# Designing a minibinder for an Aliarcobacter chemotaxis protein

The target is a chemotaxis protein from Aliarcobacter, possibly just one domain of it.

Target sequence: MLAINTNSNYFIENQPSVAKELLVSLKKLFNDFIGEKIANQRFENLKKDFMFLTNEAHRLNAEIEIIRDFIDNYYINDASSDEKILNKYSTMLDKLSSKIENILEVIEDSKINNPMLSTLFTTYDDLYSNIVNTNFAISQKITMAYFDSKSDISVLQEA

The binder is a 79-residue miniprotein that starts as: MKVRLLSLNGKPVAVEVKAIPKPNGIWEFEFEDGTRIEVPKDKNYKPSRLLRNLRRKGVRMTNFQALQFAQFVERLASR

Backbone model:
Amino acid sequence: MLAINTNSNYFIENQPSVAKELLVSLKKLFNDFIGEKIANQRFENLKKDFMFLTNEAHRLNAEIEIIRDFIDNYYINDASSDEKILNKYSTMLDKLSSKIENILEVIEDSKINNPMLSTLFTTYDDLYSNIVNTNFAISQKITMAYFDSKSDISVLQEA
Amino acid sequence: MKVRLLSLNGKPVAVEVKAIPKPNGIWEFEFEDGTRIEVPKDKNYKPSRLLRNLRRKGVRMTNFQALQFAQFVERLASR
Repeated sequence: MLAINTNSNYFIENQPSVAKELLVSLKKLFNDFIGEKIANQRFENLKKDFMFLTNEAHRLNAEIEIIRDFIDNYYINDASSDEKILNKYSTMLDKLSSKIENILEVIEDSKINNPMLSTLFTTYDDLYSNIVNTNFAISQKITMAYFDSKSDISVLQEA
Repeated sequence: MKVRLLSLNGKPVAVEVKAIPKPNGIWEFEFEDGTRIEVPKDKNYKPSRLLRNLRRKGVRMTNFQALQFAQFVERLASR
């Protein structure tokens, strides 16, 4: 077995804990915004929480880029076993994108007009797009491998 | 109209979608289960944003089908 398989297991093992930590941190920030009459005196704490969440998004983006490079260079030799490996990545990315969706929804539903919160939304929306695009690349790679073996390709649009 | 999407594993699968043009440059898409989404004619409407809307409404599509649908919607929006 190649070292690549070991690296694949690392990514699978770490994804859910990061998403859970981000969700907990954002719920804390949201509660602080609800107590606005007192929160003015806590401005420095809000900045620290925003910096933490922004840094986590950047860290996650870097990991997603590594996964994307791995997927782009992955050679499908045996569609059955190679598809199982790629689907584990797809499952991980689906779970992460779902947790990011929850964060984005909490920010949107808060209706709070705050420049830090707007910046945080944009940062996590960009992360969401990166995750989804990486998952699209997995789906496309699996589909192309099947097309190469089947020779019958039909992608149709509306009438 | 009908929109046909390719399944993840290469098998063609038709997803029936009714596309209804609305005034003010909006498309409404109604799926077989009655779920409706509205998509503005906006060239910056990202496929990931469309996928998020589909998931929030409970529309079931594979990731590959969602990409194909987003590309179709993008063509409509460019008119």

The site is mostly helical. It includes an acidic stretch (E101, E105, E108, D109, D125, D126), a mixed nonpolar and polar face (Y128, V132, N135, F136, S139, I142, T143), and the tail from S154 to A159.

All structures and mutation effects here are computed predictions, not measurements. Each trial mutates the running best and is compared with it.

## Trial 1: Positions 47 and 49

Mutant P to E at position 47 and R to Q at position 49; predicted target binding is diminished. Both sit in the binder's helix 1, where P47 grazes target F136 and R49 forms a salt bridge with target D125. The variant cannot be placed reliably on the target. Removing a positive charge and adding a negative one plausibly suits this acidic surface poorly.

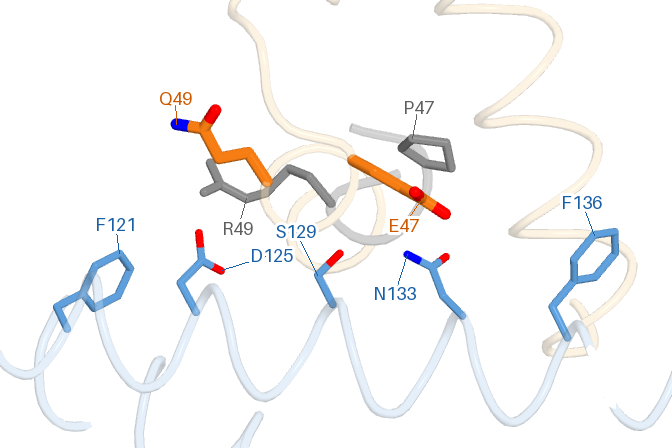
R to Q at position 49 and P to E at position 47 near target D125 and F136, with old side chains gray, new ones orange and target residues blue. Only one of the repeated predictions is pictured each time, with dashes for its possible hydrogen bonds; only those that persist from model to model count as bonds in the text.

## Trial 2: Positions 6, 67 and 75

When you put L to Q at position 6, L to R at position 67 and R to V at position 75 into the binder, predicted affinity falls. Loop residue L6 rests against target S154, and L67 in helix 2 against target F136, while R75 has no lasting partner. No dependable complex emerges, perhaps because greasy contact residues turn polar.

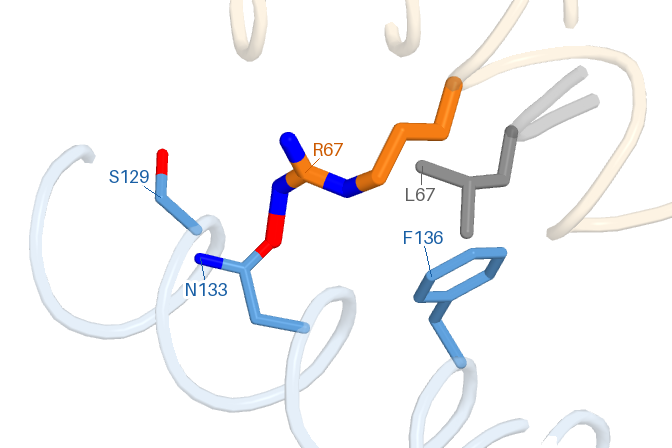
L to R at position 67, with target S129, N133 and F136.

## Trial 3: Positions 55 and 63

Computed for R to F at position 55 and N to S at position 63: weaker binding. In helix 1, R55 pairs with target D94 and E101 and hydrogen-bonds to S97. In helix 2, N63 hydrogen-bonds to target N135. The variant's placement is uncertain, but phenylalanine cannot form salt bridges, and serine may be too short to replace asparagine.

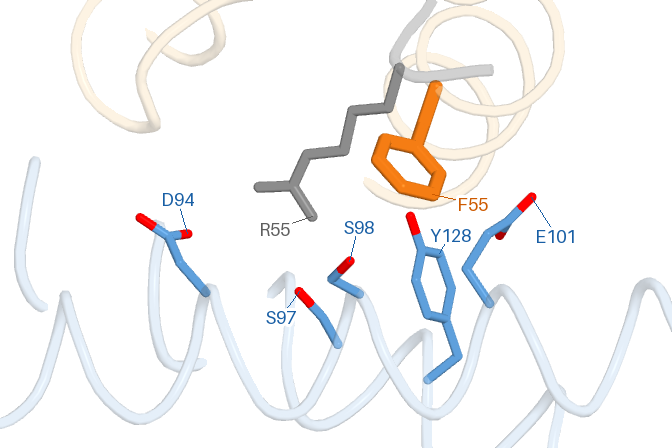
R to F at position 55, with target D94, S97 and E101.

## Trial 4: Position 64

Mutant F to H at position 64; predicted target binding is greatly enhanced. This helix 2 residue still leans on target T143, but now hydrogen-bonds to it and to S139. A polar ring probably suits those hydroxyls better than a purely hydrophobic one. Elsewhere, binder K46 gains a salt bridge with target D125, while binder K2 and V3 let go of the tail. H64 is carried forward.

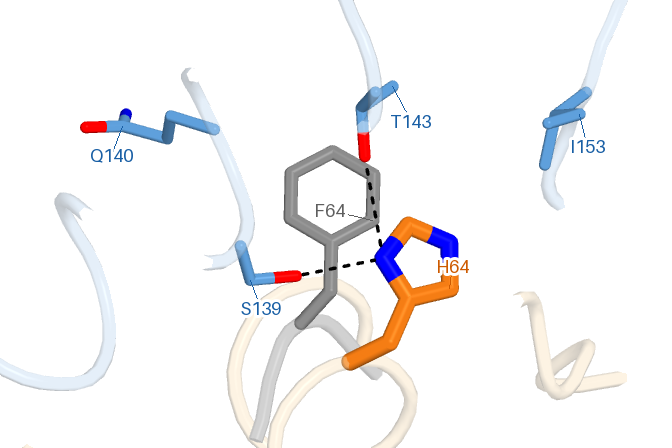
F to H at position 64, with target S139 and T143.

## Trial 5: Positions 6, 49 and 52

When you put L to D at position 6, R to K at position 49 and R to T at position 52 into the binder, predicted affinity falls sharply. L6 and R49 make only glancing contacts here, but R52 in helix 1 lies across target E101, L104 and Y128 and pairs with E108. The variant has no trustworthy docked position. Threonine's short reach is a likely culprit, though it isn't tested alone.

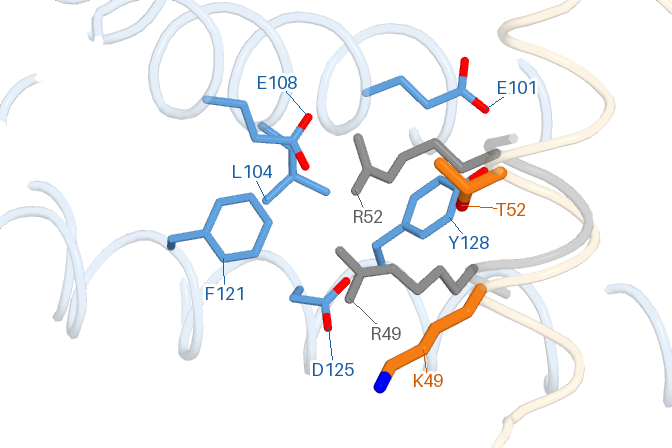
R to T at position 52 and R to K at position 49, laid onto the earlier design's pose, with target L104, E108, D125 and Y128.

## Trial 6: Positions 8 and 67

Computed for L to F at position 8 and L to W at position 67: tighter binding. W67 keeps leucine's contacts with target F136, S139 and Q140 and extends to T143. In the binder's loop, F8 keeps target I142 but gives up T143 and Y146. The broad tryptophan ring may cover this helix face better, though the gain belongs to the pair. Both mutations stay.

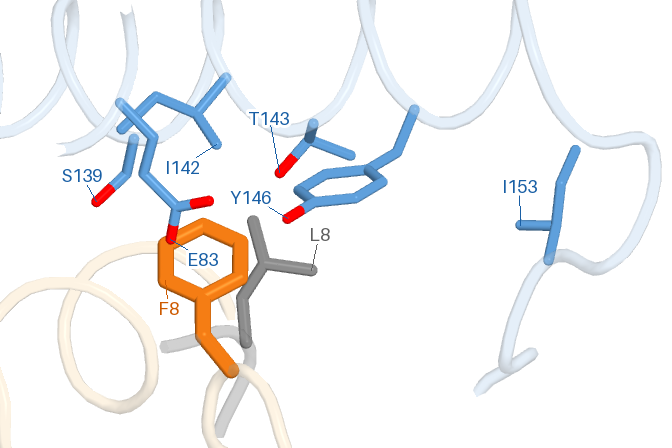
L to F at position 8, with target I142, T143 and Y146.

## Trial 7: Positions 9, 52 and 70

Mutant N to G at position 9, R to F at position 52 and A to S at position 70; predicted target binding is enhanced. F52 retains target E101, L104 and Y128 and adds E105, a reasonable setting for a ring. It loses the salt bridge to E108, which binder R49 picks up. S70 meets target F136 as alanine does, and loop position 9 stays off the interface. The mutations are carried forward together, with no way to split the credit.

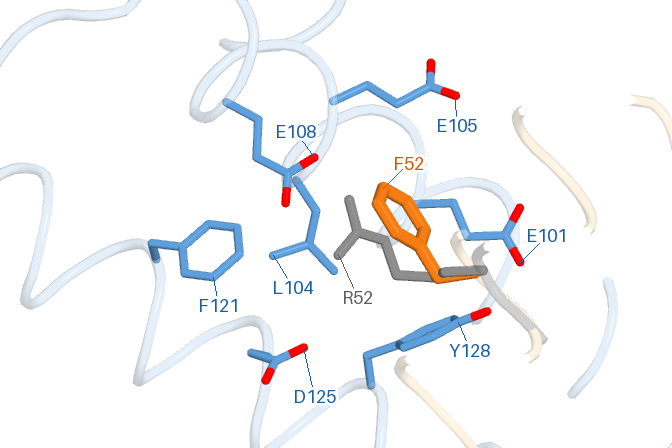
R to F at position 52, with target E101, L104, E105 and Y128.

## Trial 8: Positions 67 and 68

When you put W to A at position 67 and Q to Y at position 68 into the binder, predicted affinity drops steeply. A67 reaches only target F136, abandoning S139, Q140 and T143. Y68 trades glutamine's faint contact with the tail for a hydrogen bond to target T143, which apparently cannot make up for the missing tryptophan surface.

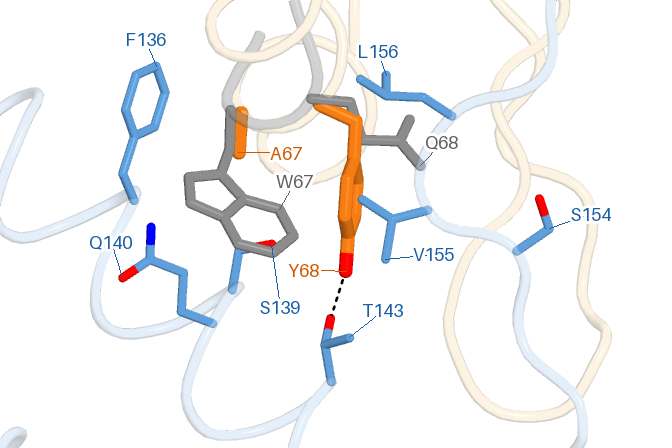
W to A at position 67 and Q to Y at position 68, with target F136, S139, Q140 and T143.

## Trial 9: Positions 4, 56 and 75

Computed for R to H at position 4, R to D at position 56 and R to H at position 75: much weaker binding. R56 in helix 1 pairs with target E108 and D109, whereas D56 puts a negative charge beside E105, so repulsion probably contributes. H4 in strand 1 loses a backbone hydrogen bond to target Q157, and H75 no longer brushes L156. Binder K46 also loses its salt bridges.

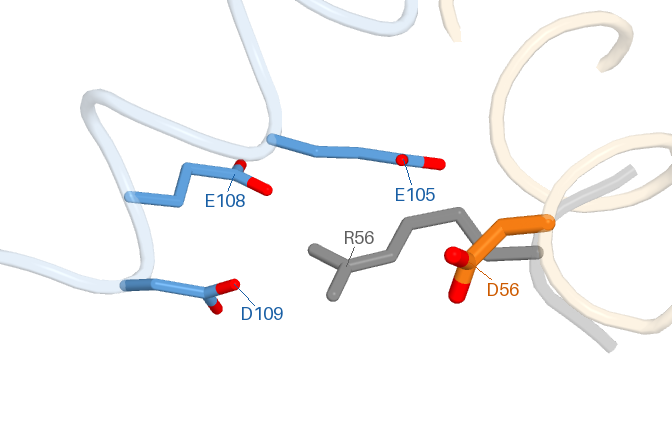
R to D at position 56, with target E105, E108 and D109.

## Trial 10: Positions 5 and 56

Mutant L to M at position 5 and R to N at position 56; predicted target binding is greatly diminished. M5 in strand 1 sits more firmly against target L156, but N56 loses the salt bridges and only skims target E105. Since a neutral replacement also accompanies a large drop, the arginine's charge and reach probably matter, beyond simply avoiding repulsion.

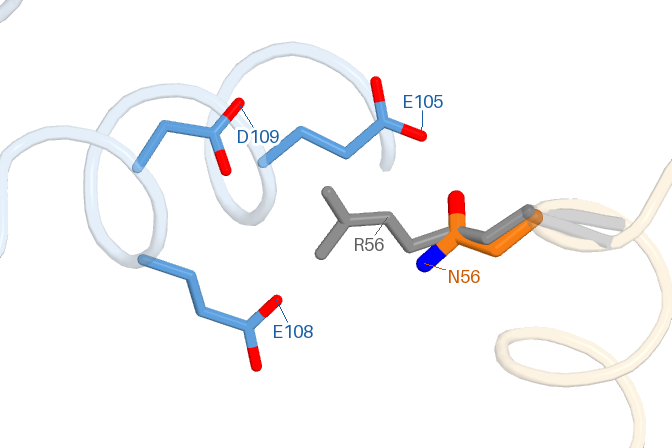
R to N at position 56, with target E105, E108 and D109.

## Trial 11: Position 26

When you put I to V at position 26 into the binder, predicted affinity holds. Neither side chain engages the target from this spot in strand 3, and the mutation removes just one carbon. The running best keeps isoleucine.

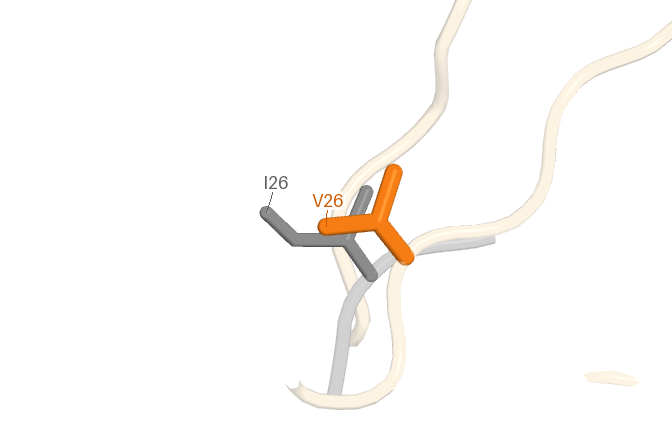
I to V at position 26, with no target residue close enough to draw.

## Trial 12: Positions 63 and 64

Computed for N to Y at position 63 and H to L at position 64: weaker binding. N63 hydrogen-bonds to target S139 and to both the backbone and side chain of N135. Y63 keeps a bond to N135 and reaches D94 and F136, but loses the backbone and S139 bonds. Position 64 makes only light contact either way. Binder W67 also slips off target S139 and T143, so the bulkier tyrosine may shift helix 2.

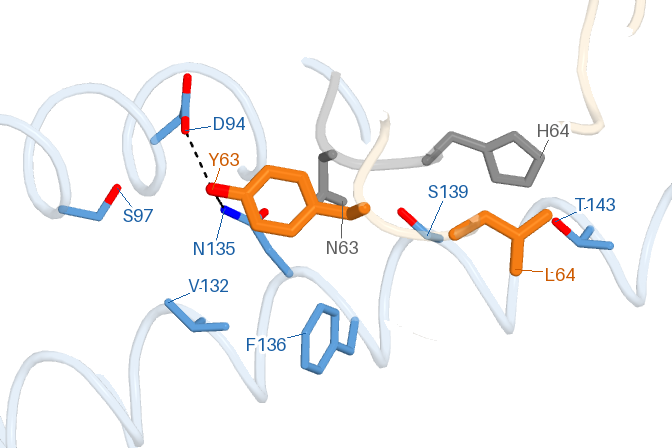
N to Y at position 63 and H to L at position 64, with target D94, N135, S139 and T143.

## Trial 13: Positions 4, 51 and 55

Mutant R to Q at position 4, L to I at position 51 and R to K at position 55; predicted target binding is diminished. In helix 1, I51 preserves the contact with target F136, and K55 the salt bridge with E101. However, Q4 loses the backbone bond to target Q157, and binder N63 switches from target N135 to S90 and D94. Even conservative mutations may disturb the fit nearby.

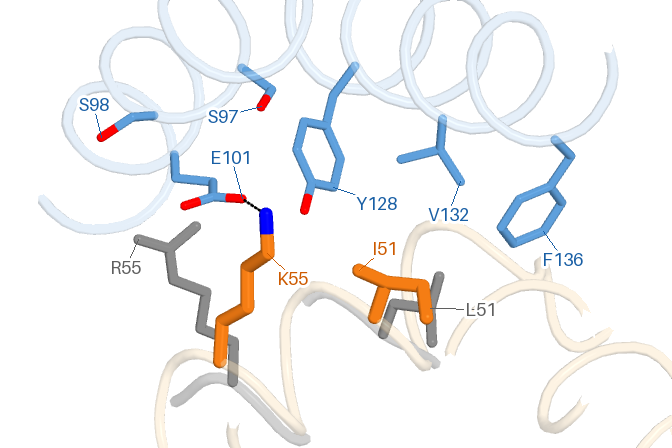
R to K at position 55 and L to I at position 51, with target E101 and F136.

## Trial 14: Positions 13, 32 and 46

When you put V to P at position 13, E to P at position 32 and K to R at position 46 into the binder, predicted affinity rises. All sit in loops. R46 pairs with target D125 and D126 just as lysine does, and positions 13 and 32 stay clear of the target. The contacts don't explain the gain, though proline can stiffen loops and arginine offers more hydrogen-bond donors. This becomes the running best.

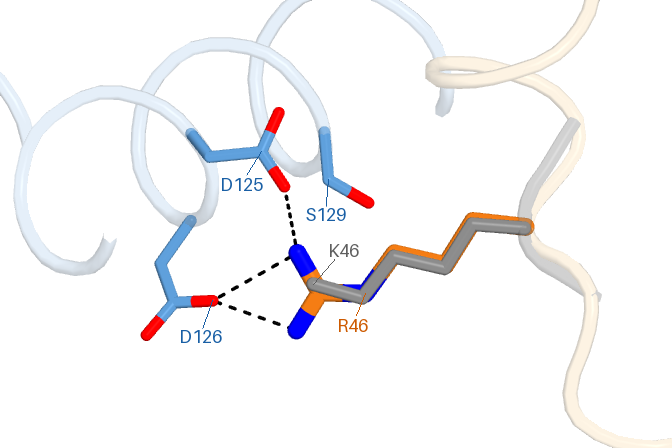
K to R at position 46, with target D125 and D126.

## Trial 15: Positions 33, 35 and 65

Computed for D to S at position 33, T to V at position 35 and Q to R at position 65: weaker binding. These lie in a loop, strand 4 and helix 2, and none holds a target contact before or after. Binder F8 moves from target S139 to T143, but the contacts give no clear cause.

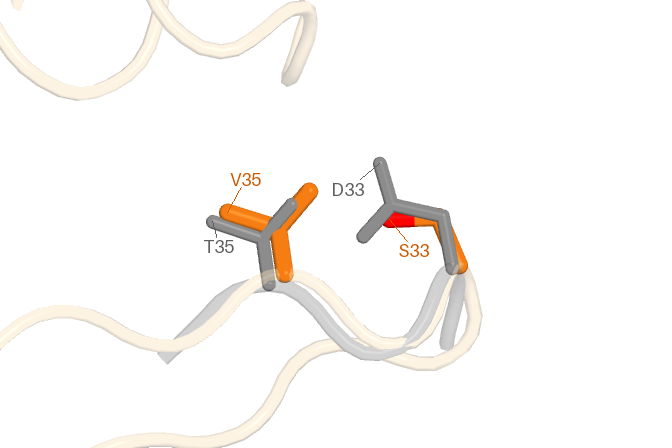
D to S at position 33 and T to V at position 35, with no target residue close enough to draw.

## Trial 16: Position 2

Mutant K to R at position 2; predicted target binding is preserved. In strand 1, lysine rests on target A159, while arginine only brushes E158 and A159. This contact at the tip of the tail seems to matter little, and K2 stays.

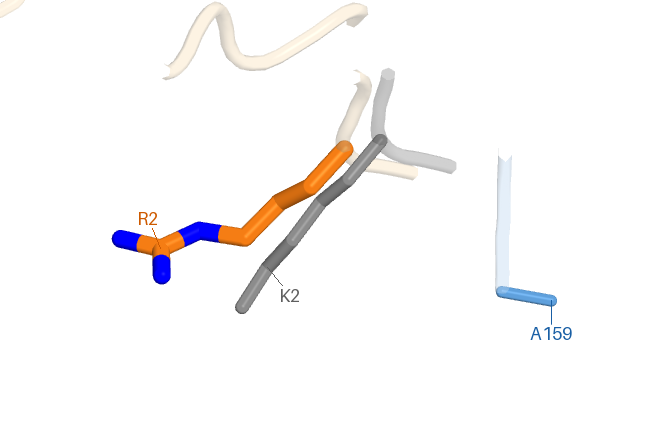
K to R at position 2, with target A159.

## Trial 17: Positions 49, 52 and 64

When you put R to N at position 49, F to R at position 52 and H to T at position 64 into the binder, predicted affinity is about unchanged. N49 loses the salt bridge to target D125. R52 restores the one to E108 while still covering L104 and Y128, and T64 hydrogen-bonds to target S139, which H64 now only grazes. Gains and losses may cancel, and the running best is retained.

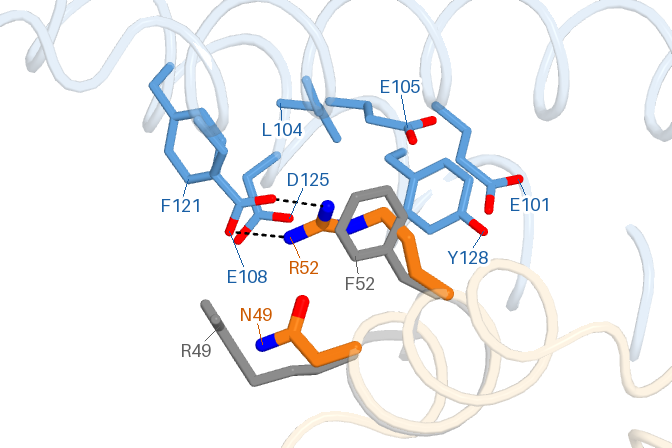
F to R at position 52 and R to N at position 49, with target L104, E108, D125 and Y128.

## Trial 18: Positions 6, 8 and 48

Computed for L to I at position 6, F to H at position 8 and S to L at position 48: much weaker binding. I6 loses target V155, and H8 keeps I142 but exchanges S139 for T143. In helix 1, L48 leaves target Y128 for F136, and binder R46 loses its bridge to target D126. Leucine may be too bulky where serine nestles, though the loop mutations could also be responsible.

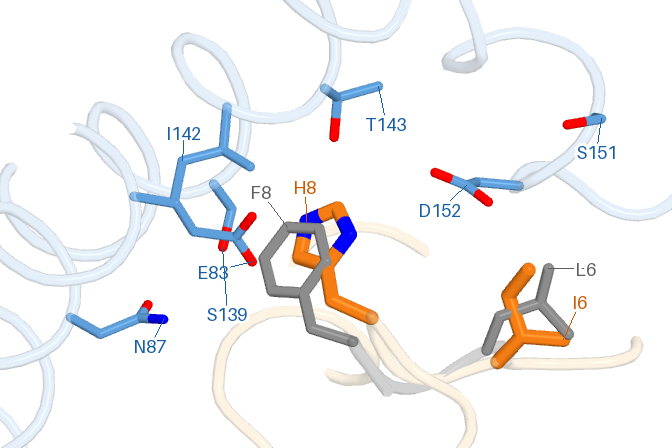
F to H at position 8 and L to I at position 6, with target S139, I142 and T143.

## Trial 19: Positions 14 and 29

Mutant A to P at position 14 and F to L at position 29; predicted target binding is essentially preserved. Neither the loop position nor the strand 3 position engages the target, before or after. These mutations are not kept.

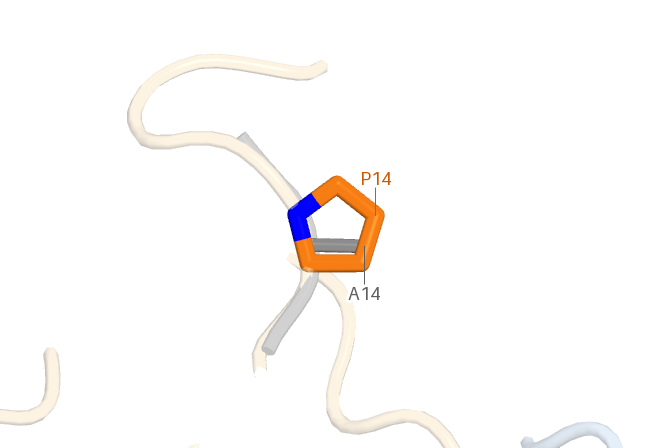
A to P at position 14, with no target residue close enough to draw.

## The overall best design

The best design comes from trial 14 and combines the mutations of trials 4, 6, 7 and 14. Its interface is confidently modelled, and its predicted binding is far stronger than the starting design's.

Final sequence: MKVRLLSFGGKPPAVEVKAIPKPNGIWEFEFPDGTRIEVPKDKNYRPSRLLFNLRRKGVRMTNHQAWQFSQFVERLASR

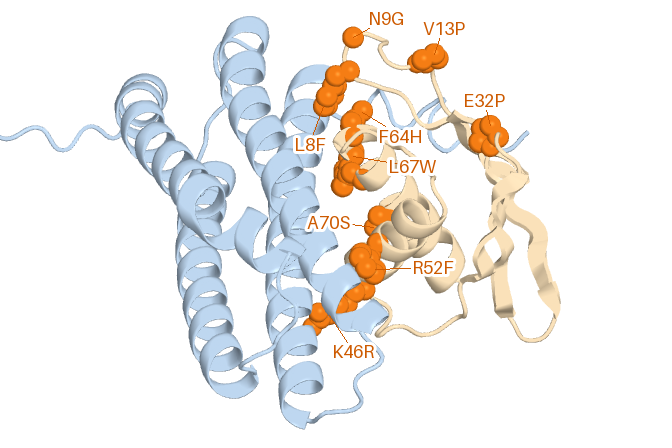
The final complex, with the target pale blue, the binder pale orange and side chains that differ from the start as orange spheres.

## What this target wants

Along the target's acidic stretch, the predictions favor long, positive side chains: binder R46 at D125 and D126, R55 at E101, and especially R56 at E105 and D109. Binder R49 also pairs with target D125, but can be lost when other mutations accompany it. Position 52 appears to need a large side chain over target L104 and Y128, either phenylalanine or arginine.

On the neighboring face, they favor a broad aromatic at binder position 67 across target F136 to T143, flanked by L51 on F136 and F8 on I142. Binder N63 supplies hydrogen bonds to target N135 and S139. Position 64 appears to prefer a polar residue, and histidine in place of phenylalanine is the only gain traced to a single mutation. Binder L6 meets the target's tail, and every variant replacing it is predicted to bind less well.

The predictions argue against acidic residues facing the acidic stretch, short side chains at 52, 56 or 67, and extra bulk at 48 or 63. Those warnings are inferences from combined mutations, and whether any of these designs really binds remains untested.